# A minibinder on the tryptophan face of a Bradyrhizobium protein

A tryptophan sits on a helix in the middle of this site, offering both a broad ring to lie against and an NH group for hydrogen bonding. It belongs to our target, an AMP-dependent synthetase/ligase domain-containing protein from Bradyrhizobium betae, and a 74-residue minibinder is modelled across it.

Target sequence: MAMTRKVQDRFMRNLFDAMYRHADEAGDKVAVSDSNGIIHRGELLAKVIGLAADLGPQPGPIGILAPNGIDWVVAQLGCALAGKIVVPLPTFFSSAQLGHIVRTASVGLILTTNEAKQLTEQS

Starting binder: YRTFKGITLDEAVQRVIDEVLEEYPDAEYAVFPLDPNAIRRIAFLLDGEYLLIYALIVDEEGDVVVPNEMKLSI

Folding the sequences together gives this model.
């Protein structure tokens, strides 16, 4: 069965309800790690809220150009909390293919990292 | 990253869902289409404790690529 807006909204509500509750109850538990370090549930939620606030006035879909990691997670969830459309931009795609995605998806802003910029420039 | 050859984007999405549900039969999930012919995101709530997020996209050769897959404790 095709997914509906109702299912997506319920999922997002359940997700953030859990994140808020768990940050209050067990905020010191590790949420995610990458090669640069770790982030705990409480700190993760704080960064997500902060990013969402910064994105609030931003028009248009948001592209995320980052490898797997903490920054990718923060970007995904911050955009979701701010109600933004998220467009994944694979770091291993060519500049031509990334440009095509940006144009066809009408991306208005790209969130990226120095690591991701270096990877895409090498190809 | 993971590549699916010889199947459609929606078939690849269903395979990911089937694989996750085999391990976590009670997982809640949602599929987020963007440009429904080229890009999908899938998110799973696993046992109320973990979030698992996938991104899937069709590349220039027509293969379905999974550039991102992240699991976190929420």
């Amino acid at each position: 069965m095709a997914m509906t807006r109702k299912v997506q909204d319920r999922f997002m509500r359940n997700l953030f309800d859990a994140m808020y509750r768990h940050a209050d109850e067990a905020g010191d538990k590790v949420a995610v790690s990458d090669s640069n370090g770790i982030i705990h549930r409480g700190e993760l939620l704080a960064k997500v809220i902060g990013l969402a606030a910064d994105l609030g006035p931003q028009p248009g879909p948001i592209g995320i150009l980052a490898p797997n990691g903490i920054d990718w997670v923060v970007a995904q969830l911050g955009c979701a909390l701010a109600g933004k459309i998220v467009v994944p931009l694979p770091t291993f795609f060519s500049s031509a293919q990334l440009g095509h995605i940006v144009r066809t998806a009408s991306v208005g802003l790209i969130l990226t990292t120095n690591e991701a910029k270096q990877l895409t420039e090498q190809s | 990253y993971r590549t699916f050859k010889g199947i459609t984007l929606d078939e690849a999405v269903q395979r990911v869902i089937d694989e996750v549900l085999e391990e976590y039969p009670d997982a809640e999930y949602a599929v987020f289409p963007l440009d429904p012919n080229a890009i999908r995101r899938i998110a799973f709530l696993l046992d109320g404790e973990y979030l698992l997020i996938y991104a899937l996209i069709v590349d220039e050769e027509g293969d379905v690529v999974v550039p991102n897959e992240m699991k976190l404790s929420i």

Every structure and outcome here comes from computation, with no experiment behind it. All replacements are in the binder, and each mutant is built on and compared with the running best, initially the starting design.

## The helix carrying target F11 and L15

What happens with L to M at position 45 and E to L at position 60?

Prediction: The mutant ranks about the same. On its strand, M45 covers target F11, N14 and L15 just as leucine does, plausible for a similarly sized nonpolar side chain. In a loop, L60 adds target A96 and H100 to the existing Q97 contact, while binder E28 lets go of target F11 and N14.

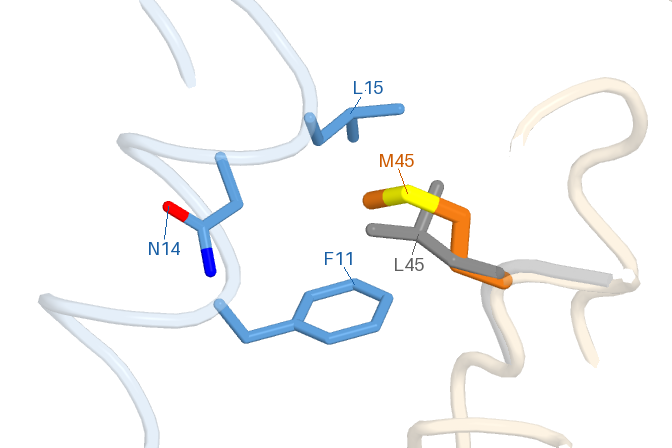
L to M at position 45 beside target F11, N14 and L15, with the old side chain gray, the new one orange and target residues blue. Here and below, any dashes link polar atoms that lie close in one sampled model; the text counts only contacts that most of the models share.

How about L to F at position 45 with I to T at position 57?

Prediction: It underperforms badly in silico, and the model cannot place it reliably. Binder I57 normally rests against target P90, F93 and I101. A smaller, polar threonine may suit that greasy patch poorly, though neither replacement is tested alone.

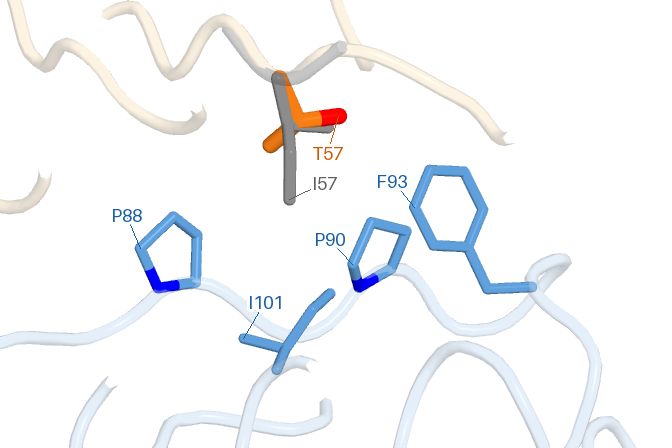
I to T at position 57, overlaid on the earlier pose, with target P88, P90, F93 and I101.

And L to H at position 45 with V to A at position 58?

Prediction: The ranking hardly moves. H45 keeps target F11 and L15 but drops N14, and position 58 has no lasting contact either way. Position 45 appears to tolerate some polarity.

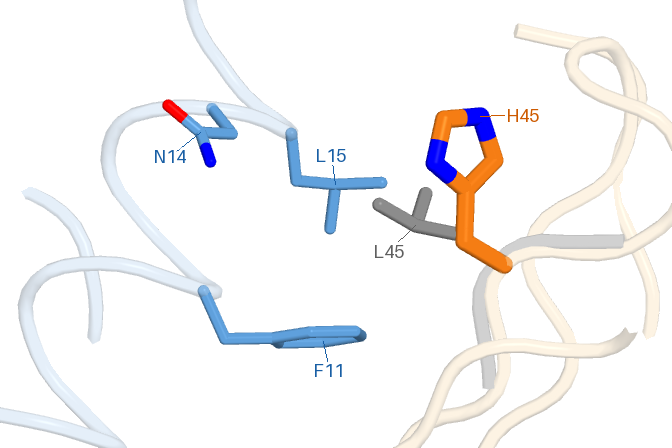
L to H at position 45 near target F11, N14 and L15.

## The hydrophobic middle and its rim

What follows from L to H at position 34, L to I at position 51, E to T at position 60 and E to G at position 69?

Prediction: The calculation disfavors this set. Binder L51 reaches target F11, L15 and L77, whereas isoleucine, branched nearer the backbone, retains only L15. G69 loses the backbone hydrogen bond to target N68. Those losses may outweigh H34 adding target I85 to V87, and T60 trading target Q97 for H100.

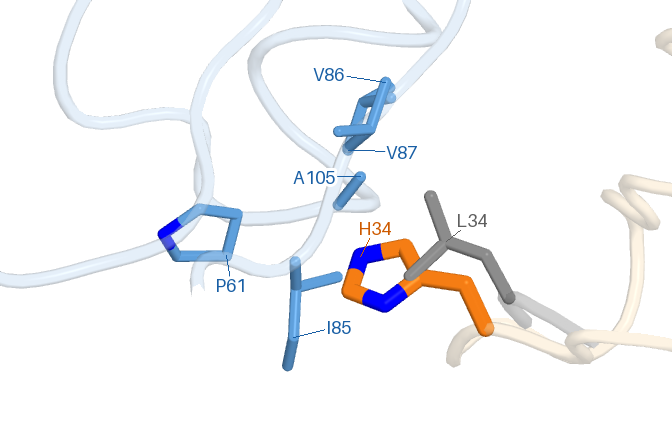
L to H at position 34 near target I85, V86 and V87.

How does the binder take F to H at position 44, L to F at position 51, P to A at position 67 and L to F at position 72?

Prediction: It ranks worse. F51 keeps leucine's partners, F72 extends from target V73 to V32 and L77, and position 44 still only grazes target F11. However, A67 holds target P90 without F92, and binder E28 and D59 lose their contacts. Extra aromatic bulk does not seem to compensate.

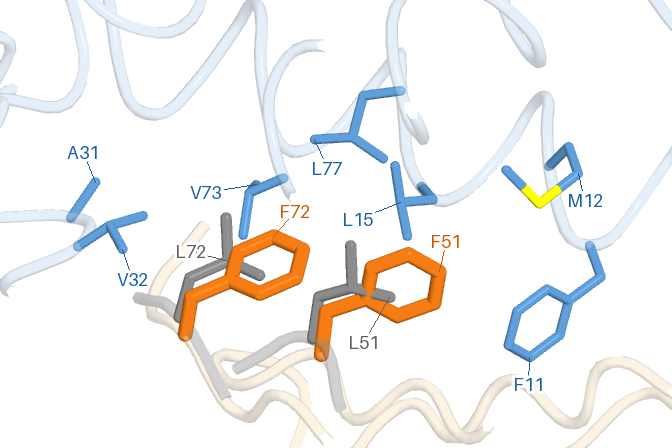
L to F at positions 72 and 51, with target F11, L15, V32, V73 and L77.

What about E to P at position 28, L to F at position 45, E to R at position 49 and I to L at position 74?

Prediction: This mutant is expected to be a weaker binder. Reversing the charge at 49 removes a salt bridge with target K29. P28 cannot make glutamate's hydrogen bond to target N14, and F45 touches only target F11. L74 preserves the terminal contacts and adds a backbone hydrogen bond to target R41, so the cost probably lies elsewhere.

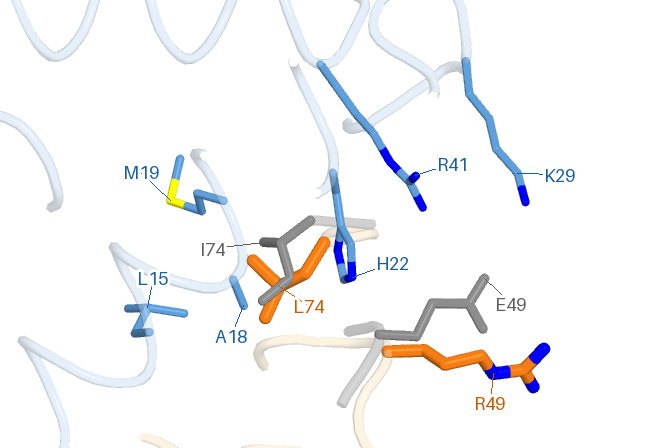
I to L at position 74 and E to R at position 49, with target L15, M19, H22, K29 and R41.

What comes of R to A at position 41, A to I at position 43, A to R at position 55 and M to F at position 70?

Prediction: The predicted effect is strongly negative. Binder A41 gives up arginine's hydrogen bond to target Q76 and its contact with V86, both of which R55 picks up. I43 adds target M12, and F70 adds target V32. Three enlarged side chains may crowd the interface, with R55 also bringing a charge beside target W72 and P88.

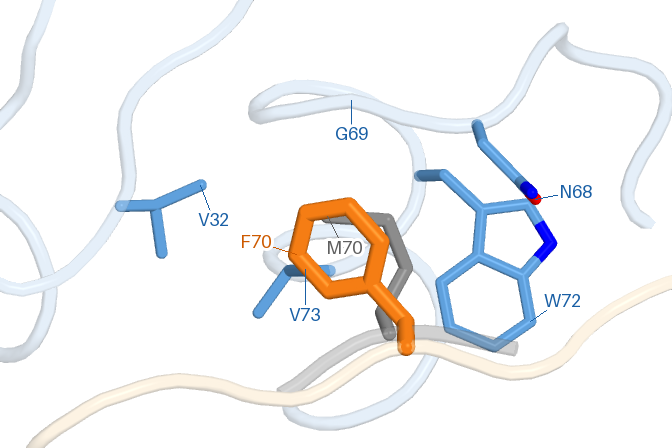
M to F at position 70 among target V32, N68, G69, W72 and V73.

## The binder's N-terminus and outlying positions

What do Y to H at position 1 and R to H at position 40 do?

Prediction: The pair outperforms by a wide margin in silico and becomes the running best. H1 lies against target F92, as the tyrosine ring does, and position 40 has no consistent target contact before or after. The contacts do not explain the gain, and neither histidine can be credited alone.

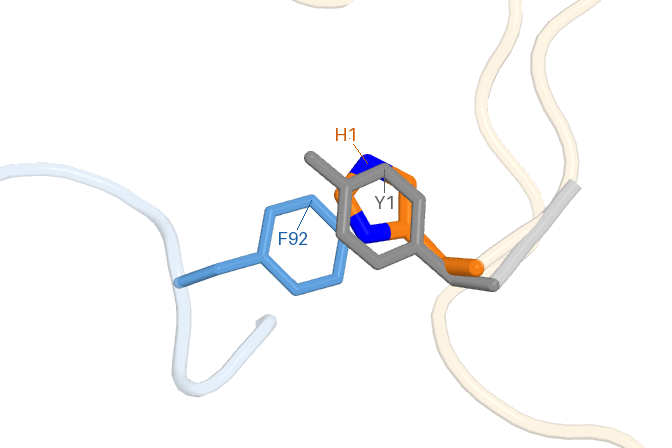
Y to H at position 1 next to target F92.

With both histidines carried forward, what about T to S at position 8 and Q to E at position 14?

Prediction: The calculation is essentially indifferent. These loop and helix positions make no regular contact with the target in either form, which fits the neutral result.

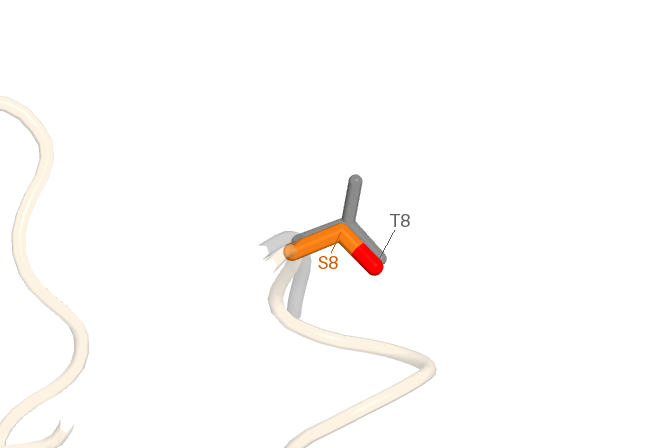
T to S at position 8, with no target residue close enough to draw.

## The strands beside target A31, W72 and M12

How do E to R at position 28, Y to H at position 29, F to V at position 44 and S to V at position 73 fare?

Prediction: The mutant ranks roughly level. V73 loses serine's hydrogen bond to target R41, but keeps the backbone pairing with target A31 and adds contact with K29. R28 loses the bond to target N14, and positions 28, 29 and 44 only brush target F11. These side-chain bonds look dispensable here.

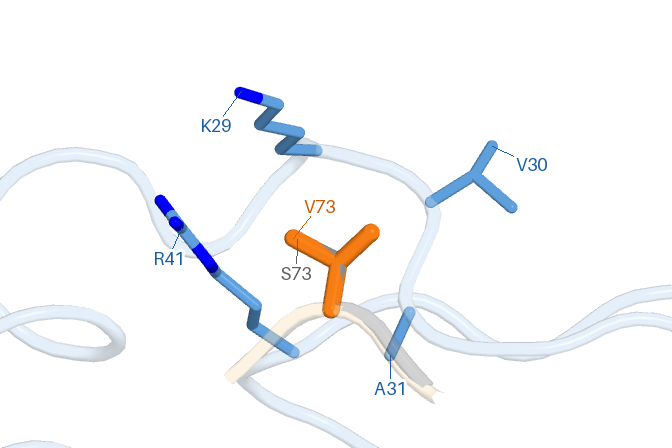
S to V at position 73 beside target K29, V30, A31 and R41.

What is the effect of I to N at position 53 with V to I at position 58?

Prediction: It is negative in the model. N53 stays against target W72 and gains a hydrogen bond to Q76, while binder N68 loses its bond to the backbone of target A66. Position 58 still just skims target F93. A new hydrogen bond may not repay the cost of putting a polar amide against the tryptophan.

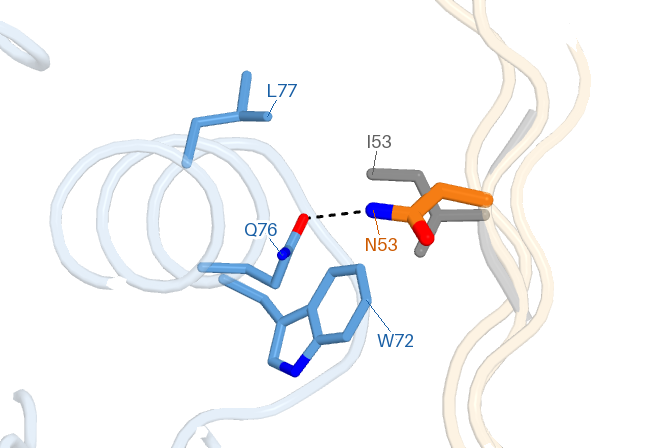
I to N at position 53 with target W72, Q76 and L77.

Where do F to H at position 32 and S to P at position 73 leave the design?

Prediction: It underperforms in silico. H32 keeps target Q8 but loses M12. Proline has no backbone NH to donate, and P73 loses the pairing with target A31 as well as the bond to target R41. Binder E49 also loses its salt bridges. Since the mutant with V73 keeps both the pairing and its rank, the backbone is a likely factor.

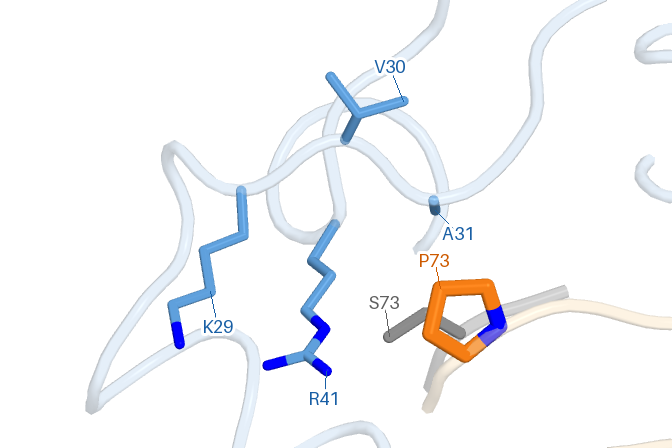
S to P at position 73 beside target K29, V30, A31 and R41.

What if we make F to M at position 32 and E to W at position 69?

Prediction: The mutant ranks far worse. M32 still meets target Q8 and M12, and W69 keeps the backbone hydrogen bond to target N68, so local contacts offer little explanation. Farther off, binder I57, E60 and V65 lose target P90, Q97 and F93, respectively.

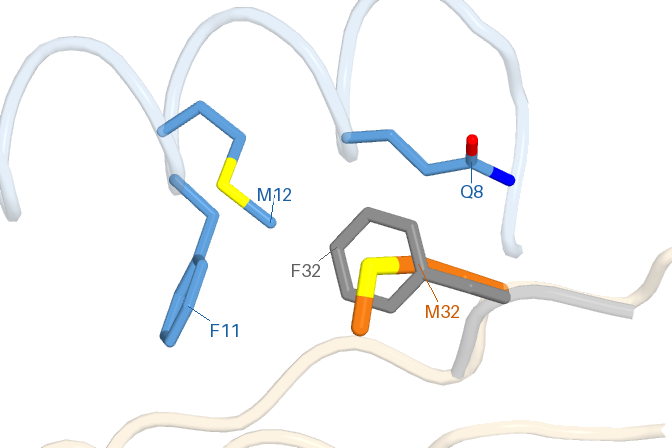
F to M at position 32 near target Q8, F11 and M12.

And F to H at position 32 together with L to F at positions 45, 52 and 56?

Prediction: The calculation favors this combination, which becomes the running best. H32 now touches both target Q8 and M12. F45 retreats to a glancing contact with target F11, F56 grazes target P88, and F52 stays off the target. Binder L34 moves from target V87 to M3, T4 and R5.

The new rings may work indirectly by altering how the binder sits, though no replacement is isolated. H32 and F45 each appear in lower-ranked mutants too, so context seems to matter.

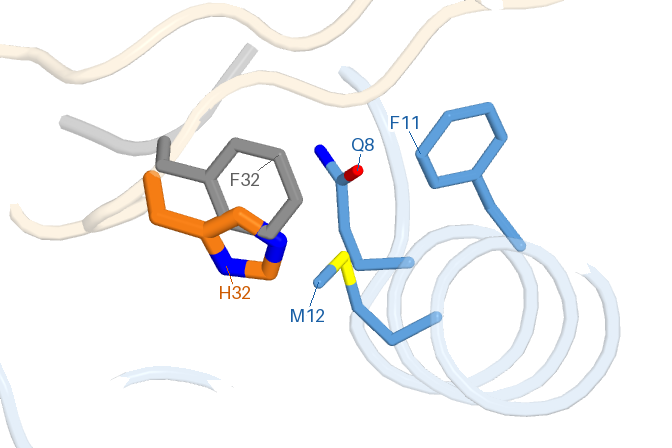
F to H at position 32 near target Q8, F11 and M12.

## The C-terminal strand and the contacts near target V87

On this new background, what follows from F to Y at position 56 and S to K at position 73?

Prediction: A much weaker binder is expected. Y56 only brushes target P88, like phenylalanine. K73 keeps the pairing with target A31 but loses the hydrogen bonds to target R41, perhaps because the two positive charges repel. The pose shifts, and binder Y29 and L34 both leave target M3.

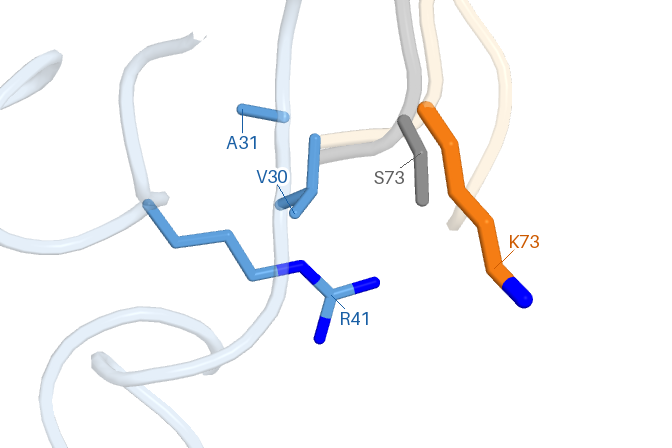
S to K at position 73 beside target V30, A31 and R41.

How about N to D at position 68 and M to R at position 70?

Prediction: The mutant is heavily disfavored, with no dependable bound structure. In the running best, binder N68 hydrogen-bonds to target N68, W72 and the A66 backbone, while binder M70 lies across target N68, G69, W72 and V73. Aspartate lacks asparagine's donor group, and arginine brings charge to a largely nonpolar surface. Either could be responsible.

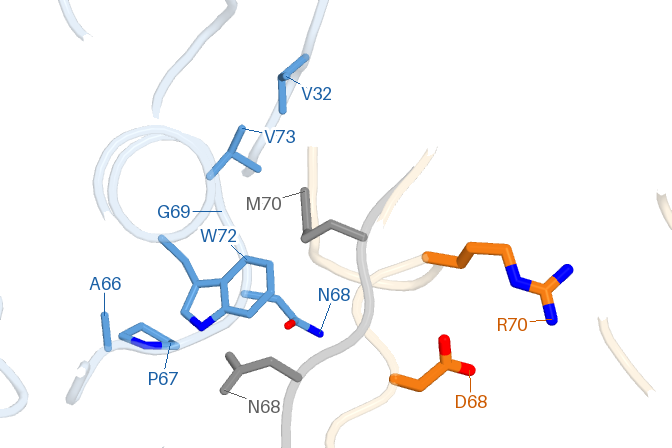
M to R at position 70 and N to D at position 68, overlaid on the earlier pose, with target A66, N68, G69, W72 and V73.

What results from T to I at position 3, H to F at position 32, L to K at position 34 and H to F at position 40?

Prediction: It underperforms sharply in silico. In the running best, H40 now hydrogen-bonds to the backbone of target V86 and rests on V87 and P88. Phenylalanine cannot make that bond and loses all three partners. K34 abandons target M3, T4, R5 and Q8, possibly repelled by the arginine. F32 adds target F11, apparently too little to compensate, and position 3 stays off the target.

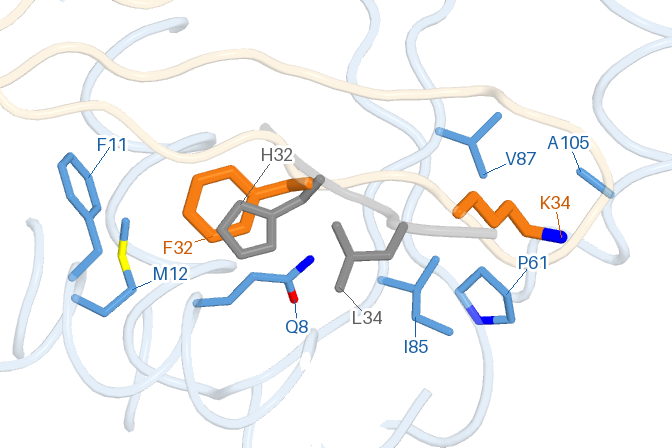
L to K at position 34 and H to F at position 32, with the old binder overlaid on the new pose near target Q8, F11, M12 and I85.

## The whole interface

The best design overall carries H1, H32, H40, F45, F52 and F56. It ranks far better than the start, with a confidently predicted interface. One strand now faces the target through binder H40, I42, F44 and L46, where the start uses R41, A43 and L45.

Final binder: HRTFKGITLDEAVQRVIDEVLEEYPDAEYAVHPLDPNAIHRIAFFLDGEYLFIYAFIVDEEGDVVVPNEMKLSI

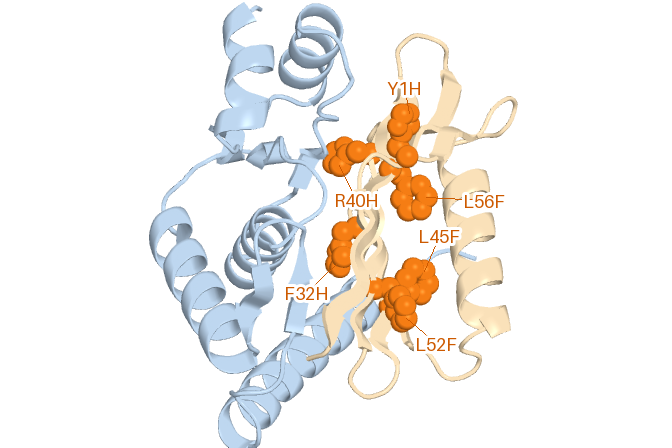
The final complex, with the target pale blue, the binder pale orange and side chains that differ from the start as orange spheres.

What does this target want? Because replacements come in groups, the lessons for single positions are inferences. The predictions favor nonpolar cover in the middle: binder I53 and M70 against target W72, L51 against target L15 and L77, F44 and L46 against target F11, and I57 and P67 along the target's P90 loop.

Around that core, they favor neutral hydrogen-bonding side chains, with binder N68 beside target W72 and H40 at the target V86 backbone. They also favor leucine at 34, an acid at 49, and a small residue at 73 that can pair its backbone with target A31. Histidines at 1 and 32 and phenylalanines at 45, 52 and 56 are supported only as parts of their combinations.

The calculations disfavor mutants that put polar residues at 53 or 57, charges at 55, 68 or 70, proline at 73, or positive residues at 34, 49 or 73, near the target's own lysine and arginines.